# Reading a nanobody interface on a Flavobacteriales thioesterase, one mutation at a time

Target, a thioesterase from Flavobacteriales: MSFVYHANYVKYFEMGRISWLRNLGFSYKEMEEQGILLPVIELKINFRQSARFDDELTLLTKLIKKPSYTIEFKYEIFKKEEIITFGYTKLIFIKSSNNKPIRCPLNILEAINLEP

Starting binder, a nanobody: QVQLVESGGGSVQAGGSLRLSCAASGNVSSIKLLGWFRQAPGKEREGVAALRTDNGRTYYADSVKGRFTVSLDNAKNTVYLQMNSLKPEDTALYYCAAPFFFFSEDLLLEEEYAYWGQGTQVTVSA

Predicted structure:
Amino acid sequence: MSFVYHANYVKYFEMGRISWLRNLGFSYKEMEEQGILLPVIELKINFRQSARFDDELTLLTKLIKKPSYTIEFKYEIFKKEEIITFGYTKLIFIKSSNNKPIRCPLNILEAINLEP
Amino acid sequence: QVQLVESGGGSVQAGGSLRLSCAASGNVSSIKLLGWFRQAPGKEREGVAALRTDNGRTYYADSVKGRFTVSLDNAKNTVYLQMNSLKPEDTALYYCAAPFFFFSEDLLLEEEYAYWGQGTQVTVSA
């Protein structure tokens, strides 16, 4: 039985933050269409236990703090109720037309503040 | 992708009224802001009115306050600009516009908007 290759957790983190943003009512695709890029500038992973490819895994994605020019997420991956991997990403908002940092859009900040 | 189509332009005498419509299609559920802009011949395009579709807040340029009203019909995904007491200086090509994302509280700034209609002409005779 094949084990989950460590790099695949990075794909899981990406899926988590895409879903997180969509739950606020926003889409990565629409962000890119409007010329706003969100590249990863820091990635940290702590592997506590390996997983097999057919294991059922649960990903929890949380915003660490209010975004500014950057947005930071932490990730927890569970096998059943046991944490097997911790993750962290830091991403930066970039205006594609000039490749300069820009602040998090105001309507995203408002949506974060209205979450119950 | 969002598509915006303006309609309702035409010619009126000074003091008259017109109602412009901006129909949105495509990914309309993501739209949180719709703005109206105008460009008179030989002038820069300027913001006229804006509506936050998520909370109903409205913004107006000083030159149109009390005369123009922006409103929303959610069922038709259509924003209206009611223009009353029209003046010759209101003559312009009128555009509606929308972003998915915006950065400032000044919602009459052209640079906050990404998707634009083709415009509808309004002509006000003296």
């Amino acid at each position: 039985m094949s084990f989950v290759y460590h790099a695949n957790y990075v794909k899981y983190f990406e899926m988590g933050r895409i879903s997180w943003l969509r739950n606020l009512g926003f889409s990565y695709k629409e962000m890119e269409e409007q010329g706003i890029l969100l590249p990863v500038i820091e990635l940290k992973i702590n592997f506590r236990q390996s997983a097999r490819f057919d294991d059922e895994l649960t990903l929890l994605t949380k915003l660490i703090k209010k975004p500014s020019y950057t947005i930071e997420f932490k990730y927890e991956i569970f096998k059943k109720e046991e944490i097997i991997t911790f993750g962290y990403t830091k991403l930066i908002f970039i205006k594609s037309s000039n490749n300069k940092p820009i602040r998090c859009p105001l309507n995203i900040l408002e949506a974060i503040n209205l979450e119950p | 992708q969002v598509q915006l189509v303006e309609s309702g332009g035409g010619s009126v005498q000074a003091g008259g009224s017109l109602r412009l419509s901006c129909a949105a299609s495509g990914n309309v559920s993501s739209i949180k802001l719709l703005g109206w802009f105008r460009q008179a011949p030989g002038k820069e395009r300027e913001g006229v009115a804006a509506l936050r579709t998520d909370n109903g807040r409205t913004y107006y340029a000083d030159s149109v306050k009390g005369r123009f009203t922006v409103s929303l019909d959610n069922a038709k995904n259509t924003v209206y600009l009611q223009m009353n007491s029209l003046k010759p200086e209101d003559t312009a090509l009128y555009y509606c516009a929308a972003p998915f994302f915006f950065f400032s509280e000044d919602l009459l700034l052209e640079e906050e908007y990404a998707y634009w209609g083709q415009g509808t002409q309004v002509t006000v005779s003296a």

Residues are numbered sequentially along each chain as shown. All structures and binding effects described here are computed predictions; nothing has been measured.

The site on the target combines greasy and acidic surface. Its helices contribute Glu30, Met31, Glu33, Gln34, Leu106, Asn107, Ile108 and Glu110, while its loops add Gly25, Phe26, Ser27, Ile36 and the stretch from Ile102 to Pro105.

The binder meets it largely through CDR3, where four phenylalanines, Phe100 to Phe103, sit side by side. Phe101 has the widest reach, touching seven target residues. Around this core, the binder's Asn27 and Ser30 in CDR1 hydrogen-bond to the target's Glu30, Tyr115 in CDR3 hydrogen-bonds to Glu33, and Arg52 in CDR2 forms a salt bridge with Glu110. The binder's own Asp54 and Glu105 lie near Glu110, acid facing acid.

Each mutant below is compared with the baseline, the best design so far, which at first is the starting binder.

## 1. F100K with E105T

Q: In CDR3, Phe100 packs on the target's Glu30 and its backbone hydrogen-bonds to Gln34 and Asn107; Glu105 packs on Leu106 near the like-charged Glu110. What happens if they become lysine and threonine?

A: The double mutant is predicted to be severely damaging, and the baseline stays. The model no longer settles on a reliable binding pose. Losing the aromatic ring at 100 may contribute, but the pair can't be separated here.

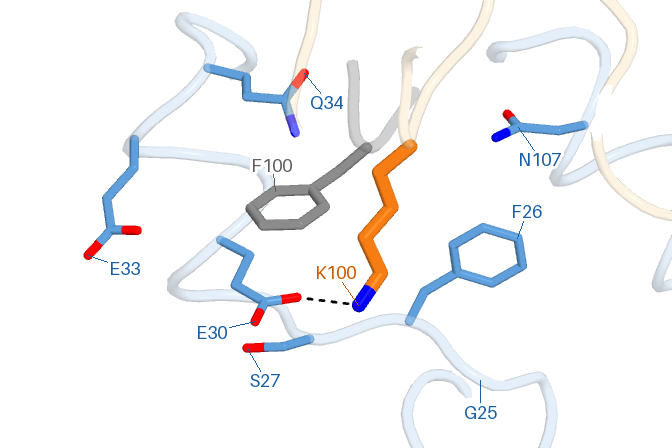
F100K at the interface, with the old side chain in gray, the new one in orange and target residues, including Glu30, Gln34 and Asn107, in blue. In every panel, a dashed line is a polar contact in that particular model; the text counts only contacts that most of the models share.

## 2. P99R with F102Y

Q: Pro99 only grazes the target's Gln34. Phe102 packs on Leu106 and Asn107, and its backbone hydrogen-bonds to both. Do arginine and tyrosine serve better?

A: This mutant is predicted to be harmful, so the baseline is unchanged. Yet Tyr102 keeps the old contacts and adds a hydrogen bond to the target's Glu110, while Arg99 still only grazes Gln34. Elsewhere, the binder's Lys32 gains a hydrogen bond to the backbone of Gly25, and Phe100 now packs on Gln34. The contacts don't explain the loss.

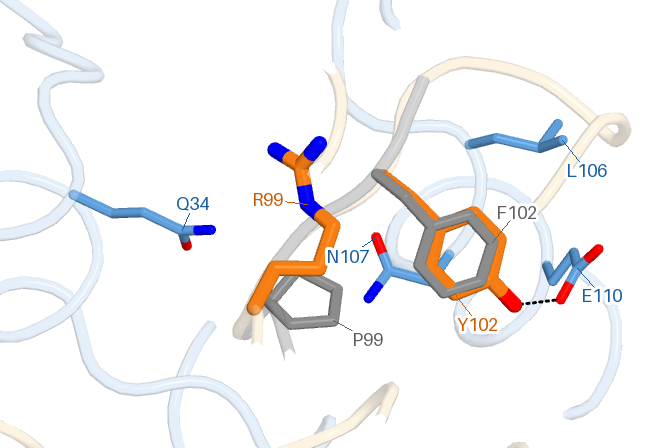
P99R and F102Y beside the target's Gln34, Leu106, Asn107 and Glu110.

## 3. F100K

Q: What does lysine do at position 100 by itself, replacing the phenylalanine that packs on the target's Glu30?

A: It is expected to be a weaker binder, though the drop is smaller than with E105T alongside, and the baseline stays. Lys100 keeps the packing and backbone hydrogen bonds and gains a salt bridge with Glu30. However, the binder's Asn27 and Ser30 both lose their hydrogen bonds to that same glutamate. The new charge pair probably doesn't repay those losses and that of the aromatic ring.

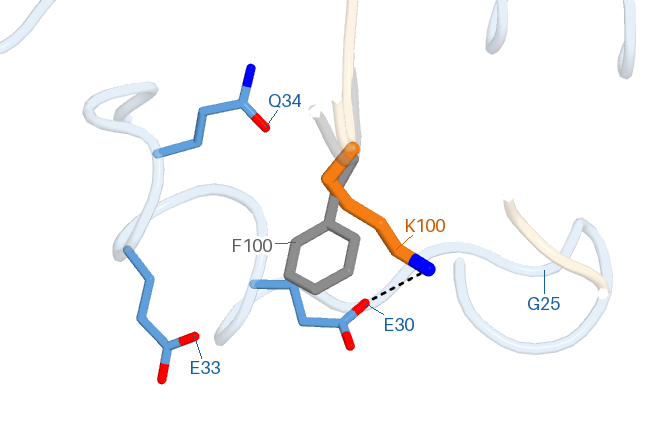
F100K near the target's Glu30, Glu33 and Gln34.

## 4. R52P

Q: Arg52 in CDR2 forms a salt bridge with the target's Glu110. Can proline stand in for it?

A: The mutation is predicted to diminish binding greatly, and the baseline holds. No dependable pose emerges. Proline has no charge with which to answer Glu110, a likely part of the problem.

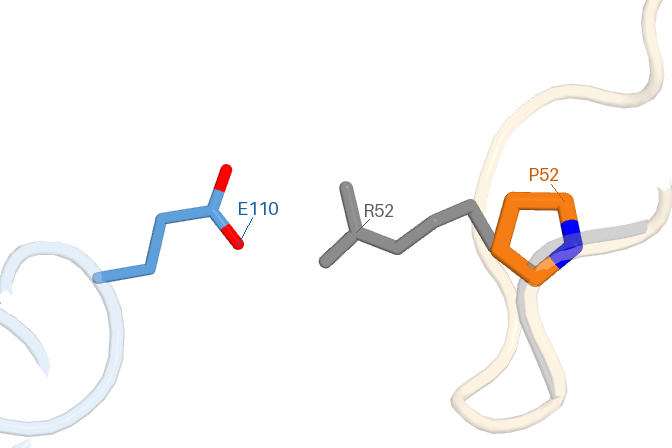
R52P laid onto the baseline pose, beside the target's Glu110.

## 5. F100Q with F101N

Q: Phe100 packs on the target's Glu30. Phe101 packs on Phe26, Glu30, Met31, Gln34, Ile36, Pro105 and Ile108, with a backbone hydrogen bond to Gln34. Would two polar amides work here?

A: The pair is predicted to be highly deleterious, so nothing carries forward. The modelled complex loses its well-defined arrangement. Small polar side chains are probably poor substitutes for aromatic rings on this largely greasy surface, though the two effects remain entangled.

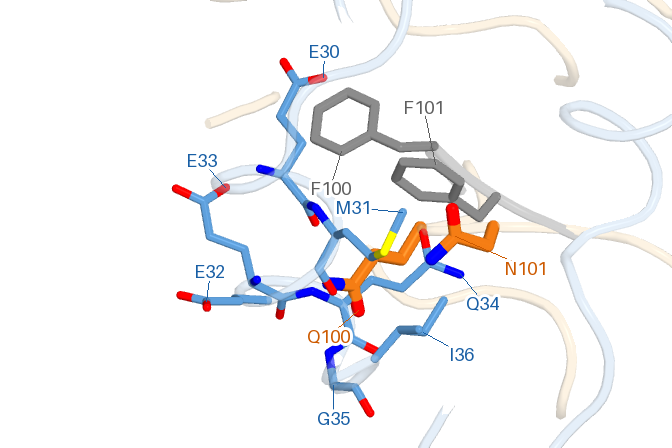
F100Q and F101N laid onto the baseline pose, near the target's Glu30, Met31, Gln34 and Ile36.

## 6. F100T with F101N

Q: Suppose Asn101 is paired with threonine at 100 instead, again replacing the phenylalanines that cover the target from Phe26 to Ile108?

A: This mutant is also predicted to be very harmful, leaving the baseline in place. Once more the binding pose can't be trusted. Both replacements are smaller and more polar than phenylalanine, which probably costs greasy contact, but neither can be blamed individually.

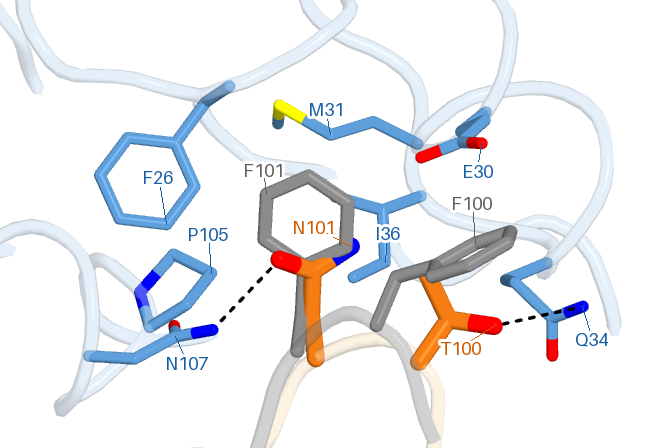
F100T and F101N around the target's Phe26, Met31, Gln34, Ile36 and Pro105.

## 7. S30M with F103Y

Q: Ser30 in CDR1 hydrogen-bonds to the target's Glu30. Phe103 in CDR3 packs on Ile36, Ile102, Arg103, Cys104 and Pro105. Can methionine and tyrosine take over?

A: Together they are predicted to be extremely damaging, and the baseline survives. The model gives no convincing pose. Methionine can't replace serine's side-chain hydrogen bond, and tyrosine brings a polar hydroxyl to a mostly nonpolar pocket; either change might matter.

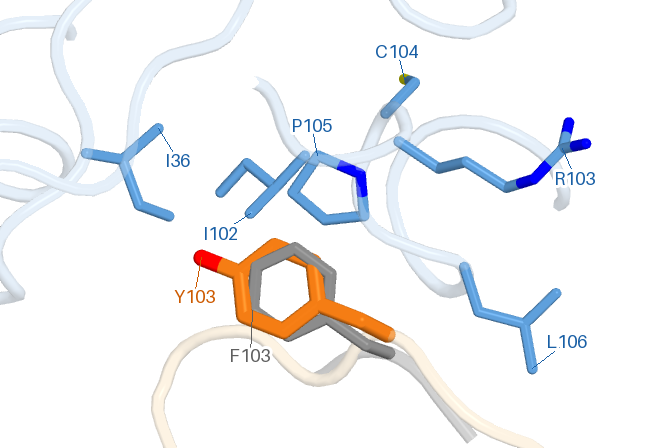
F103Y among the target's Ile36, Ile102, Arg103, Cys104 and Pro105.

## 8. F101Y with F102L

Q: Phe101 covers the broad patch from the target's Phe26 to Ile108, and Phe102 packs on Leu106 and Asn107. What if the first gains a hydroxyl and the second loses its ring?

A: The mutant is expected to be a far weaker binder, so the baseline remains. Its placement on the target becomes uncertain. The added polarity or the missing ring could be responsible, and this pair can't say which.

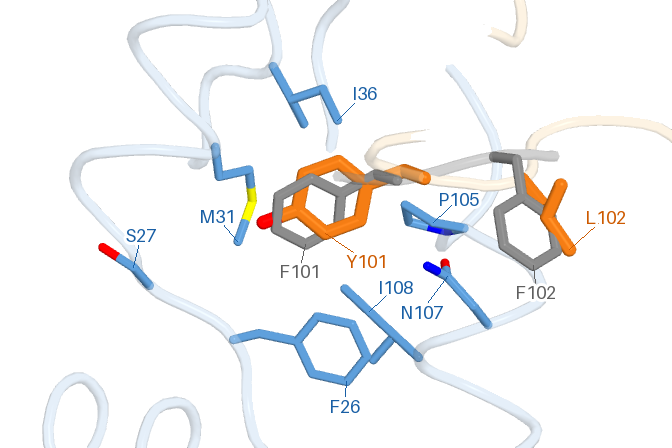
F101Y and F102L near the target's Phe26, Met31, Ile36, Asn107 and Ile108.

## 9. R52Y

Q: If proline is a poor replacement for Arg52, can tyrosine, which is large and able to hydrogen-bond, satisfy the target's Glu110?

A: Tyrosine too is predicted to be strongly deleterious, and Arg52 stays in the baseline. The prediction again lacks a firm pose. Like proline, tyrosine lacks arginine's positive charge, so the salt bridge with Glu110 is probably important.

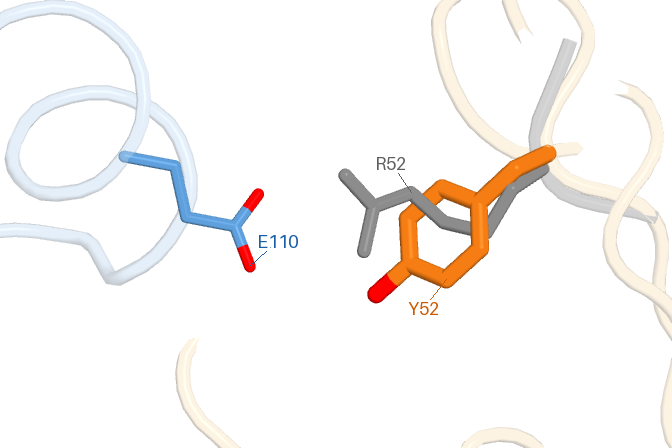
R52Y laid onto the baseline pose, beside the target's Glu110.

## 10. F101Y with E105M

Q: Here Tyr101 returns, replacing the widely packed Phe101, while methionine replaces Glu105, which packs on the target's Leu106 near Glu110. Does removing that like charge help?

A: The combination is predicted to be profoundly harmful, and the baseline doesn't move. No stable picture of binding results. Any relief from removing the acid isn't visible, and the contribution of each mutation is unresolved.

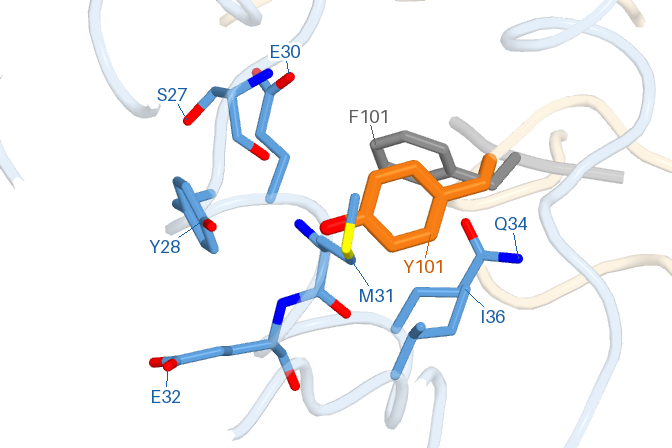
F101Y laid onto the baseline pose, near the target's Glu30, Met31, Gln34 and Ile36.

## 11. F100Y with F102L

Q: Phe100 packs on the target's Glu30, and Phe102 on Leu106 and Asn107. Is the site content with tyrosine at the first and leucine at the second?

A: This mutant is predicted to be drastically damaging, so both phenylalanines stay. The model can't place the binder with confidence. Leucine removes an aromatic ring and tyrosine adds polarity, but the data don't separate them.

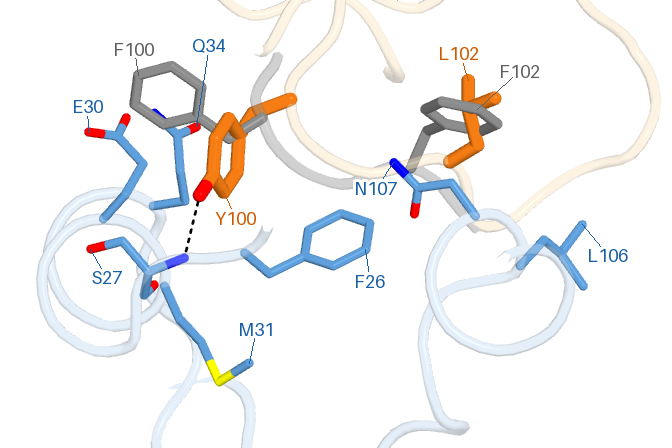
F100Y and F102L near the target's Glu30, Gln34, Leu106 and Asn107.

## 12. F101I

Q: Phe101 packs on seven target residues, among them Met31, Ile36 and Ile108. Is a greasy but non-aromatic isoleucine enough?

A: Alone, this mutation is predicted to diminish binding severely, and the baseline stands. The pose loses its credibility. Isoleucine is nonpolar but smaller and ringless, so greasiness by itself probably isn't sufficient.

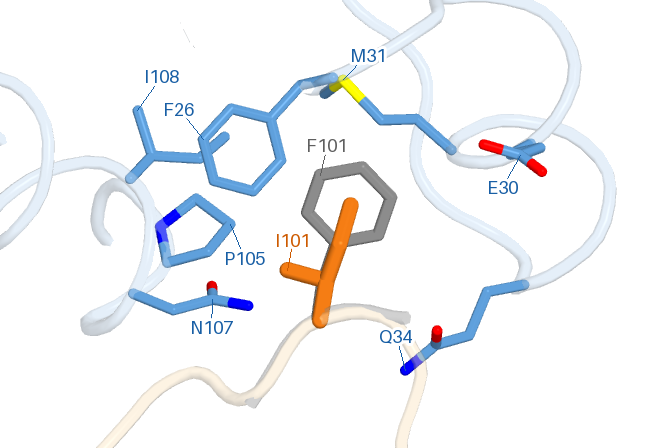
F101I among the target's Phe26, Met31, Gln34, Pro105 and Ile108.

## 13. F100R with F101I

Q: Could an arginine at 100, next to the target's Glu30, rescue Ile101?

A: No: the pair is predicted to be hugely deleterious, and the baseline is retained. A trustworthy pose is still missing. Ile101 is already this damaging by itself, so the result says little about Arg100, except that its positive charge brings no evident rescue.

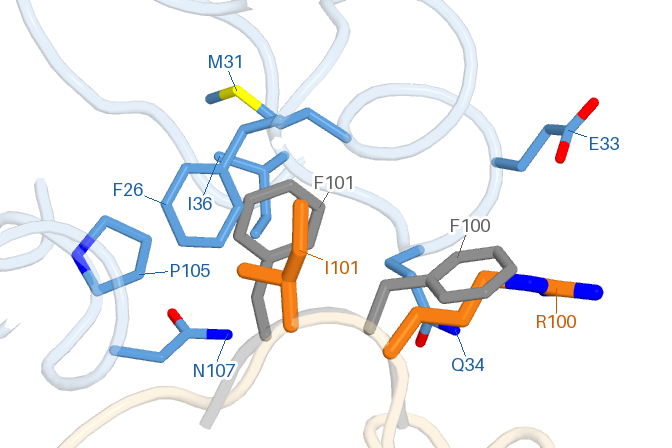
F100R and F101I near the target's Phe26, Met31, Glu33, Gln34 and Ile36.

## 14. F101Y

Q: Tyrosine keeps the ring of Phe101 and adds only a hydroxyl. Is that tolerated across the patch from the target's Phe26 to Ile108?

A: By itself, F101Y is expected to be a much weaker binder, and the baseline keeps Phe101. Again the complex has no clear pose. The extra polar group is probably unwelcome against such greasy surroundings.

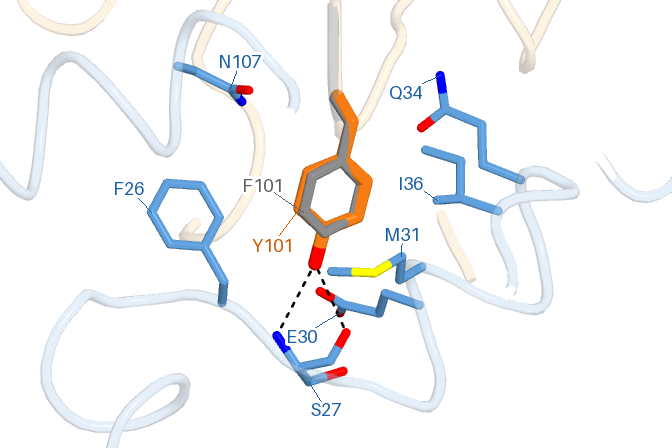
F101Y near the target's Phe26, Glu30, Met31, Gln34 and Ile36.

## 15. F100L with F102G

Q: Phe100 packs on the target's Glu30 and Phe102 on Leu106 and Asn107. How much of that depends on their side chains, if leucine and glycine replace them?

A: The mutant is predicted to be massively harmful, and the baseline is kept. The modelled binding mode falls apart. Both rings are gone, and glycine has no side chain to pack, a likely but unisolated cause.

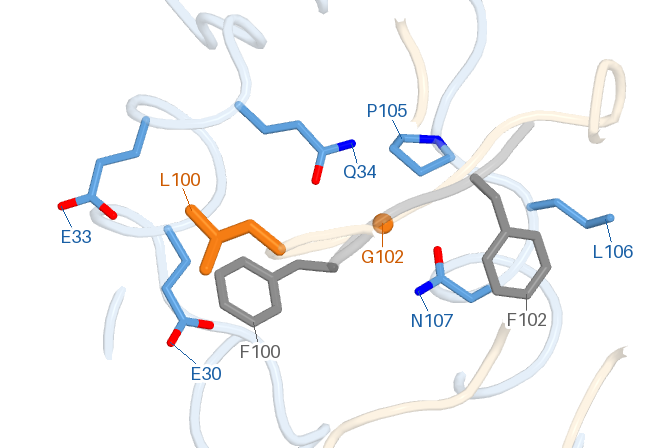
F100L and F102G near the target's Glu30, Gln34, Leu106 and Asn107.

## 16. P99I

Q: Pro99, at the edge of the phenylalanine run, only brushes the target's Gln34. What does isoleucine do there?

A: The mutation is predicted to be beneficial, and Ile99 joins the baseline. It now packs on Gln34, and the binder's Lys32 gains a hydrogen bond to the backbone of the target's Gly25. These added contacts may help, though neither is shown to be the cause.

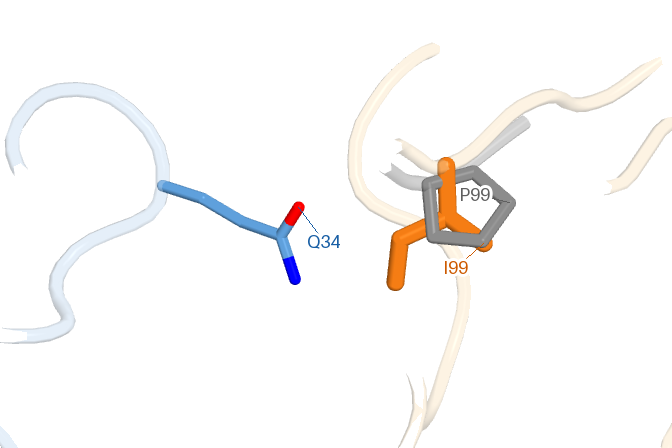
P99I beside the target's Gln34.

## 17. S30V with F102W

Q: In the new baseline, Ser30 makes only light contact with the target's Glu30, while Phe102 still packs on Leu106 and Asn107. Do valine and tryptophan change the balance?

A: The pair is predicted to be neutral, so neither is carried forward. Val30 packs on Glu30. Trp102 keeps the backbone hydrogen bonds to Leu106 and Asn107 but packs only on Asn107. Gains and losses may roughly cancel, with a large aromatic side chain still at 102.

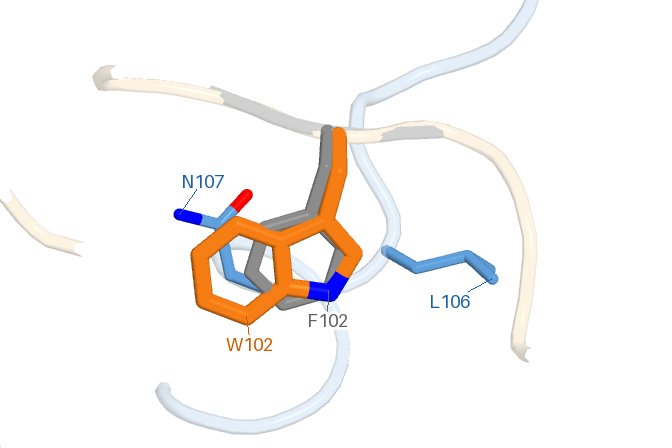
F102W beside the target's Leu106 and Asn107.

## 18. S29D with I99A

Q: Ser29 in CDR1 has no steady contact with the target, and Ile99 packs on Gln34. What follows from an aspartate at 29 and a smaller alanine at 99?

A: The double mutant is predicted to be advantageous, and both mutations enter the baseline. Asp29 still has no steady target contact, and Ala99 merely grazes Gln34. The contacts therefore don't explain the gain, which can't be assigned to either mutation.

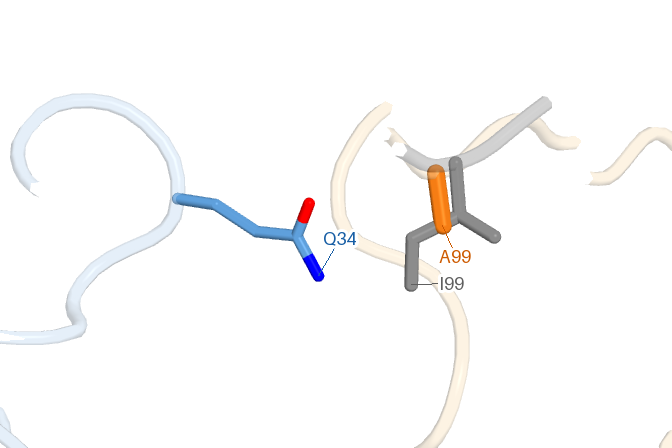
I99A beside the target's Gln34.

## The final design

The last baseline is the overall best, carrying S29D and P99A relative to the start. It is predicted to be a far stronger binder than the starting design, with a confident pose. The phenylalanine contacts and the Arg52 salt bridge persist. Lys32 hydrogen-bonds to the backbone of the target's Gly25 and packs on Phe26, while the backbone of the binder's Gln1 hydrogen-bonds to Glu33.

Final binder: QVQLVESGGGSVQAGGSLRLSCAASGNVDSIKLLGWFRQAPGKEREGVAALRTDNGRTYYADSVKGRFTVSLDNAKNTVYLQMNSLKPEDTALYYCAAAFFFFSEDLLLEEEYAYWGQGTQVTVSA

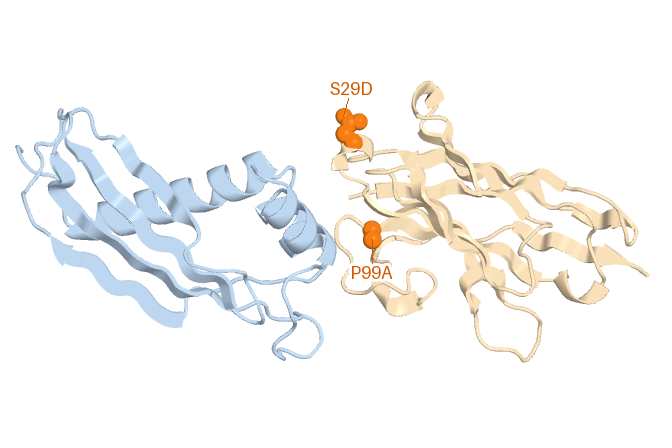
The whole final complex, with the target in pale blue, the binder in pale orange and the side chains that differ from the start as orange spheres.

## What this target wants from a binder

The predictions favor leaving the aromatic core intact. Position 101 gives the clearest lesson: it wants phenylalanine, since tyrosine and isoleucine each fail alone. Position 100 also favors phenylalanine; lysine alone is worse despite its salt bridge, while the other replacements were tried only in pairs. Position 102 seems to want a large aromatic: tryptophan appears in a neutral pair, leucine and glycine only in poor ones, and tyrosine in a moderately harmful one. Phenylalanine at 103 is a sensible default, though its one test was shared with S30M.

Position 52 calls for a positive charge facing the target's Glu110, and arginine is the only residue shown to work. Glu105 looks awkward beside that same acid, but neither pair that replaced it did well, so removing it isn't a safe bet.

The edge is more forgiving. Position 99 accepts small or medium nonpolar side chains, and packing on Gln34 seems unnecessary there. Aspartate at 29 is compatible with the best design, its own contribution unknown. Above all, the predictions advise against putting polar groups at 101 or trading away the charge at 52, and they warn that one new hydrogen bond or salt bridge doesn't guarantee better binding.